User: The target is an N-acetyltransferase domain-containing protein.

Target sequence: MSIQLATSNDLEWVNNHYESIGFVPSDLTRDTVAIITYNNEYAGVGRLVQIDENTIEMGGIFILPKFRGLQLAGELVSFLVQTAKKLQILNVYCLPFEELENFYKKYGYTEVDTTKEVVHPIILKKYNWCLENYDKHVLLFKL

Starting minibinder: NSNLSPAELIEILKELFQEFKKITNNPARARRVRAVSKKRFEYYRRKYEAGEISEEKYRRRLRLIIRHARYAIQEIREE

Folding the sequences together gives this model.
Amino acid sequence: MSIQLATSNDLEWVNNHYESIGFVPSDLTRDTVAIITYNNEYAGVGRLVQIDENTIEMGGIFILPKFRGLQLAGELVSFLVQTAKKLQILNVYCLPFEELENFYKKYGYTEVDTTKEVVHPIILKKYNWCLENYDKHVLLFKL
Amino acid sequence: NSNLSPAELIEILKELFQEFKKITNNPARARRVRAVSKKRFEYYRRKYEAGEISEEKYRRRLRLIIRHARYAIQEIREE
């Protein structure tokens, strides 16, 4: 098992996956993409999407079904959290489904109270879109 | 605000459900947001009544539903 930052050579695999699940494809000039490999195969992917100089969204966390149950999602999230810290980004958000609340809390995320804290408009717009368009409950988390 | 009881928060939410019914400029979206908000309320109410979440978490979830409903009502009315 290894985790590495994606390069242009990895991008076709990454974006084939993201597009297949309805996500905007990644652009390495804006996005930091991490790939986890297991037994010399691509096993999963996750990303930090740059919103502006001070704001990142962590998302696009996916482990291929054949590699689930190996705690790879946790390794990937831990890697991305450490990467965001090295980049010294002030505001790191994620928008997990409710069922993953305890999982993300383990990595330092806490729920945002938008009545007490200013949230980047792009993040807030996405959060409200998720609340209207997904059947599952979505949370707004920040590191 | 943050000290409101679950019963007080539920009354606010019931008032917001009535506000959705008064929206005429985009009634389909108003019905959709009301339906989603009600589904989320029922989900967290069941969790709380079953003892699966604390009262503090229940209150936080009710406030989240209320805030989204208020945001959506304002956005629809300004279309």

All structures and binding effects here are computed predictions, not measurements.

The binder's H68, on helix 3, rests against the target's N128, L131 and E132. Is the H68N design predicted to bind worse than the starting one?

Advisor: Yes, worse, so the start remains the parent. The design has no reliable modelled placement, which leaves its contacts unknown. Asparagine may be too small to cover this helical patch of the target.

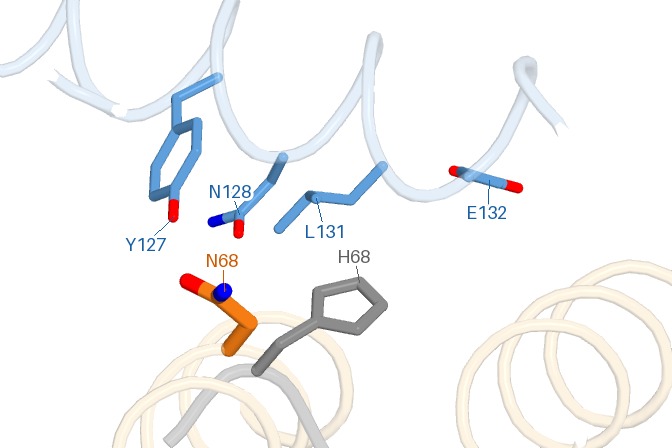
H68N with target Y127, N128, L131 and E132, showing the old side chain in gray, the new one in orange and target residues in blue. Throughout, dashed lines are the polar contacts of just the one model drawn; the text goes by what most predictions agree on, which may be fewer bonds.

User: V36, on binder helix 2, only grazes target L131 and E132. If V36K were built, would it beat the parent?

Advisor: Probably not; they are predicted to be even, and the parent stays. The lysine lies against target E132, N133 and Y134 and forms a salt bridge with D135. The cost of pulling its charge out of water may cancel that gain.

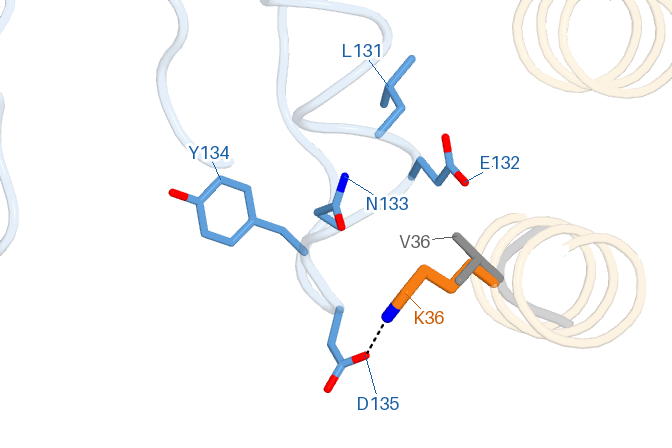
V36K with target L131, E132, N133, Y134 and D135.

User: Binder R61 forms salt bridges with target E98, E101 and E111, while binder H68 covers target N128, L131 and E132. Will R61L/H68R let the binder engage more strongly?

Advisor: No, about as strongly in the prediction, so neither change is kept. L61 touches target E98, and R68 hydrogen-bonds to target N128 and leans on L131. The binder also shifts, trading contacts elsewhere, so gains may be offsetting the lost salt bridges.

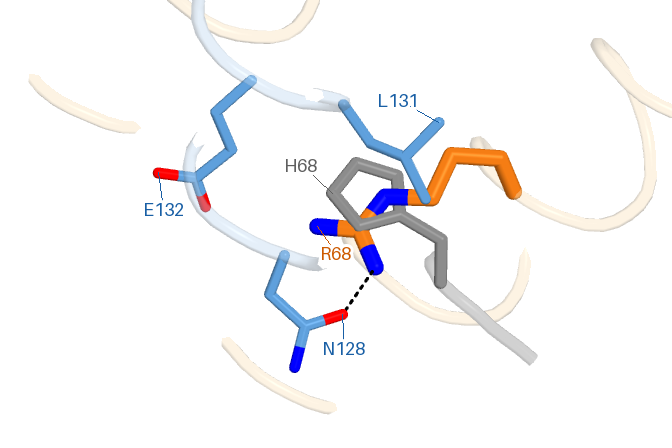
H68R with target N128, L131 and E132.

User: R67, on binder helix 3, lies against the target loop residue T114 and hydrogen-bonds to it. Is R67S worse at binding than the parent?

Advisor: No, it is predicted to be far better and becomes the parent. Serine keeps the hydrogen bond, binder L64 now meets target D113, and binder H68 gains a hydrogen bond to target E132. Although a few other contacts go, the smaller side chain probably lets the helix settle more comfortably.

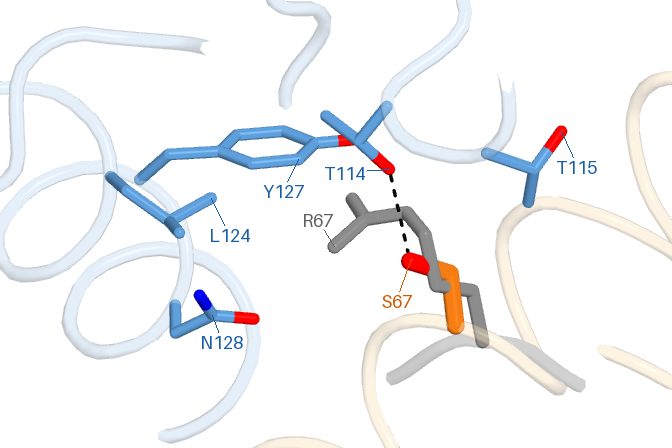
R67S with target T114, T115, L124, Y127 and N128.

User: Binder R61 now pairs with target E101 and E111. Assuming R61K were built, would it beat the parent?

Advisor: Most likely, yes. Predicted binding improves, and the change carries forward. Lysine pairs with target E98 and E111, so its shorter reach may place the positive charge better within this acidic cluster.

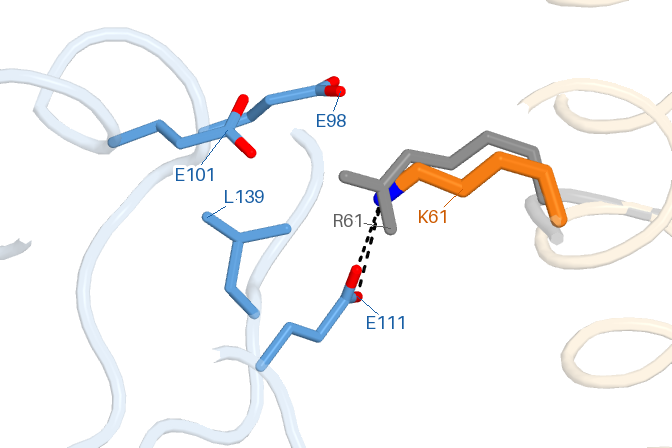
R61K with target E98, E101, E111 and L139.

User: Binder H68 touches target N128 and L131 and hydrogen-bonds to E132, and binder E75 pairs with target K125. Will H68L/E75D strengthen binding?

Advisor: No, predicted binding is far weaker, and both changes are dropped. L68 contacts target L124 and Y127 instead, D75 has no stable partner, and binder R32 and R60 lose their salt bridges. Losing polar contacts along the target helix may be the cause, but neither change can be blamed alone.

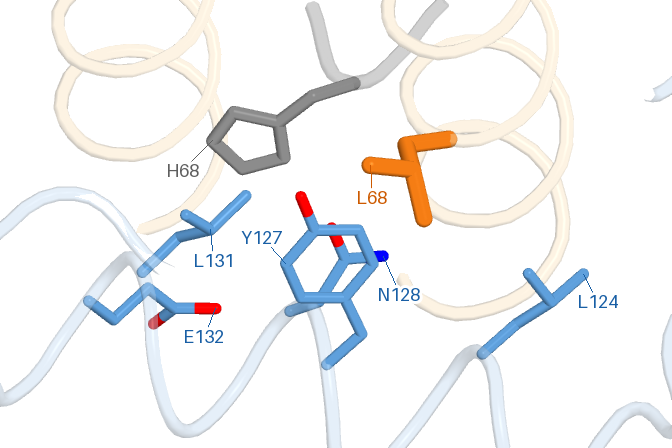
H68L with target L124, Y127, N128, L131 and E132.

User: Binder V36 still just brushes target L131 and E132. Is V36K worse than the parent, which now carries R61K/R67S?

Advisor: Yes, it is predicted to be worse and is left out. K36 reaches target D135 and the Y134 backbone, but binder H68 loses its hold on target E132, and binder K61 loses target E98. Accommodating the lysine seems to disturb more useful contacts.

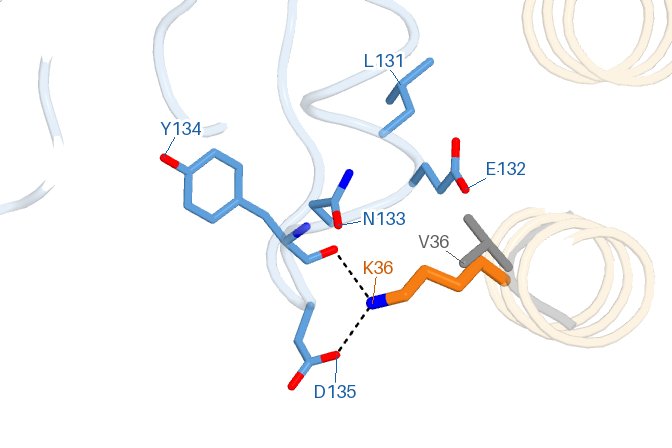
V36K with target L131, E132, N133, Y134 and D135.

User: V33, on binder helix 2, sits against target E132. Would V33H, if built, outdo the parent?

Advisor: Probably not; it is predicted to fall far short, so valine stays. No dependable bound arrangement emerges to explain this, though the ring may be too bulky for the space beside target E132.

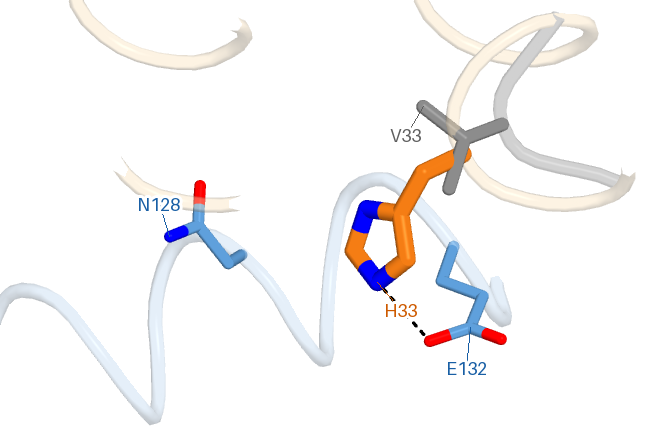
V33H with target N128 and E132.

User: R63, on binder helix 3, forms a salt bridge with target D113 but lies near the like-charged target K116. Will R63V let the binder engage more strongly?

Advisor: No, far less strongly by the prediction, so arginine stays. Valine touches target T115, and binder R60 loses its bridge to target E111. Pairing with target D113 is probably worth more than relieving the repulsion.

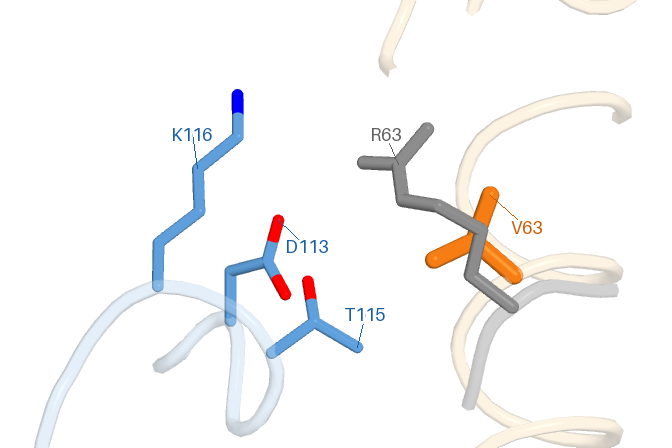
R63V with target D113, T115 and K116.

User: The neighboring binder residue, L64, presses on target E111 and D113. Is L64V worse at binding than the parent?

Advisor: No, it is computed to be better and becomes the parent. Valine meets target L131, a more natural partner for a hydrocarbon than two acids. Binder R40 gains hydrogen bonds to the target backbone at L131 and Y134, and binder Y44 gains one to target H137, suggesting a closer fit.

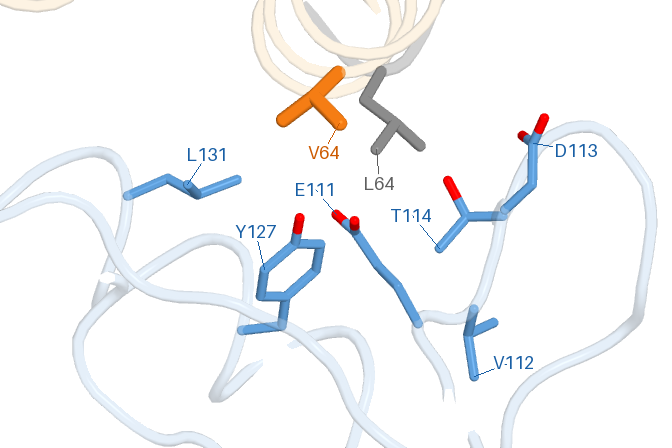
L64V with target E111, D113, Y127 and L131.

User: Binder V36 skims target L131 and E132, and A72, on binder helix 3, has no lasting contact. Assuming V36K/A72V were built, would it beat the parent?

Advisor: Most likely, yes. It is predicted to bind better, and both changes are kept. K36 pairs with target D135 and hydrogen-bonds to the backbone of E132 and Y134. V72 lightly touches target E132, and binder H68 gains a hydrogen bond to target N128. V36K alone does not help the earlier parents, so the gain may come from A72V, from the pair, or from having V64 in place.

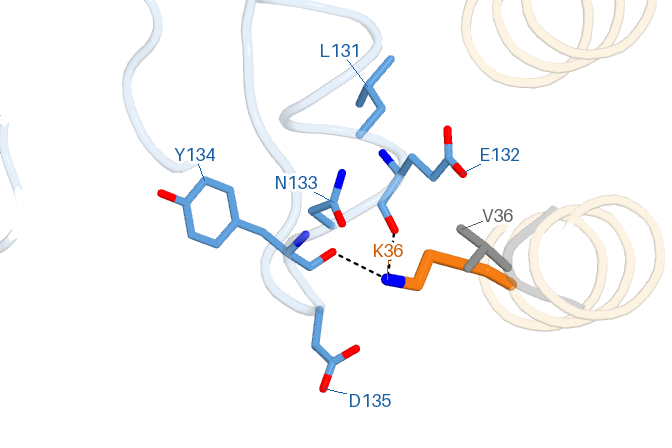
V36K with target L131, E132, N133, Y134 and D135.

User: Binder V33 still rests on target E132. Will V33N make the binder hold more tightly?

Advisor: No, less tightly in the prediction, so the parent stands. Asparagine hydrogen-bonds to target E132, but binder R32 loses its salt bridge to that residue, and the binder's acidic E75 comes close to it. The new bond may not repay the cost of burying a polar group.

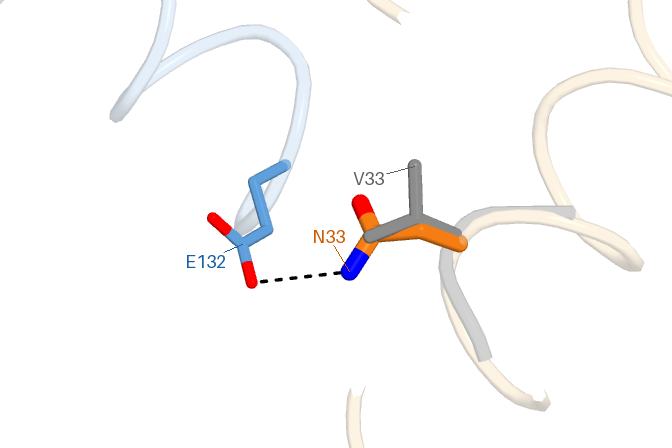
V33N with target E132.

User: Binder V33 touches target E132, and K57, on binder helix 3, pairs with target E101. Is V33A/K57R worse than the parent?

Advisor: No, they are predicted to be comparable, and the parent is retained. A33 has no persistent contact, and binder R32 again loses its bridge. R57 pairs with target E98 and E101 but approaches the positive K105. The changes may offset each other, or each may matter little.

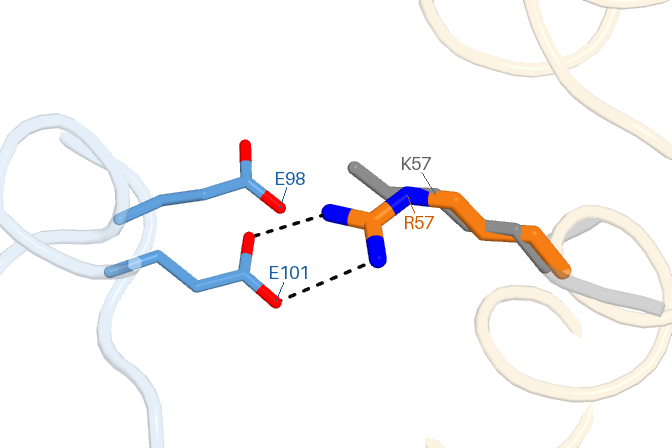
K57R with target E98 and E101.

User: R60, on binder helix 3, forms a salt bridge with target E111. If R60S were built, would it beat the parent?

Advisor: Probably not; they are expected to be even, so R60 stays. Serine hardly reaches target E111. Binder K61 also pairs with that acid, which may make the lost bridge dispensable.

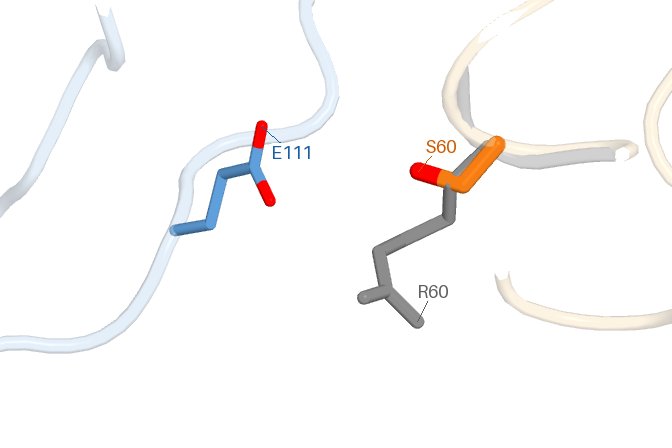
R60S with target E111.

User: Will R60K, at that same bridge to target E111, let the binder engage more strongly?

Advisor: No, about as strongly as modelled, and the parent is unchanged. Lysine makes no consistent target contact, again suggesting that this position contributes little.

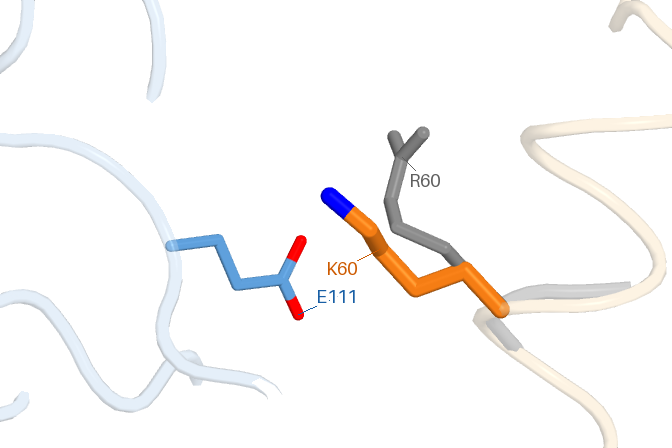
R60K with target E111.

User: Binder N1 sits in a loop without a steady partner, while Y44, on helix 2, hydrogen-bonds to target E98 and H137 and lies against the latter. Is N1G/Y44L worse than the parent?

Advisor: No, predicted binding is comparable, and neither change is adopted. Neither new residue holds the target. Binder K36 and R40 rearrange their contacts, and a new salt bridge from R40 to target E98 may compensate for the tyrosine.

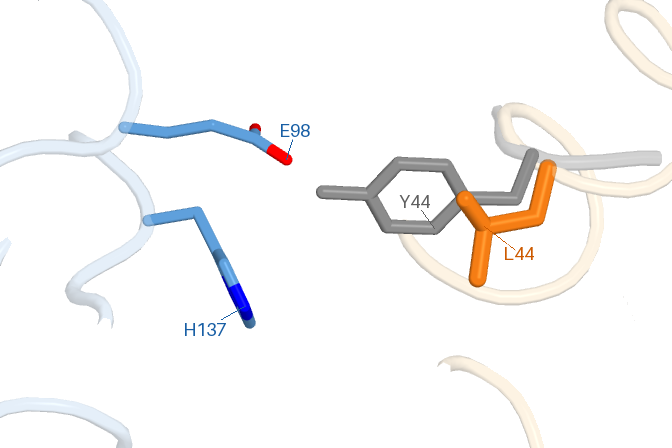
Y44L with target E98 and H137.

User: Which design is best overall, and what does this target want from a binder?

Advisor: The best is V36K/R61K/L64V/R67S/A72V, predicted to bind far better than the start, with a confidently modelled interface.

Final sequence: NSNLSPAELIEILKELFQEFKKITNNPARARRVRAKSKKRFEYYRRKYEAGEISEEKYRRKLRVIISHARYVIQEIREE

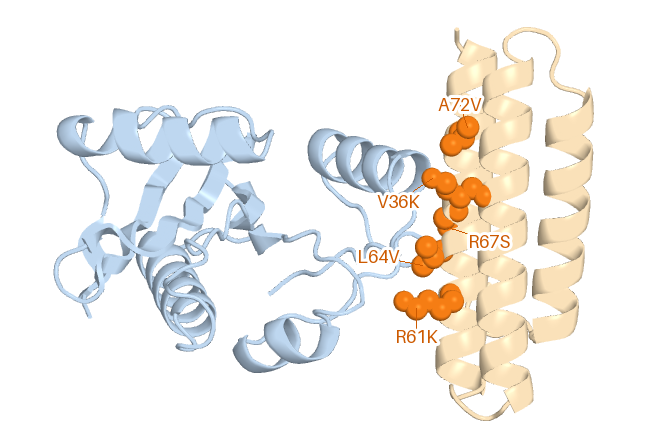
The final complex, with the target in pale blue, the binder in pale orange and side chains that differ from the start as orange spheres.

The predictions favor positive side chains placed to meet the target's acids. On binder helix 3, that means lysine at 61 for target E98 and E111, and arginine at 63 for target D113. They also favor compact residues nearby: valine at 64 and especially serine at 67. Histidine at 68 suits target N128, L131 and E132, though arginine is tolerated alongside R61L.

On binder helix 2, a small nonpolar residue at 33 is favored against target E132, which binder R29 and R32 also engage. Binder R40 hydrogen-bonds to the target backbone. Lysine at 36 reaches target D135, but features in an improvement only with V64 and V72 present. Binder position 60 is permissive, and 44 and 57 appear so within paired changes.

The predictions argue against histidine or asparagine at binder position 33, valine at 63, asparagine at 68 and the H68L/E75D pair. They also caution against adding a contact at the expense of those already holding target E132.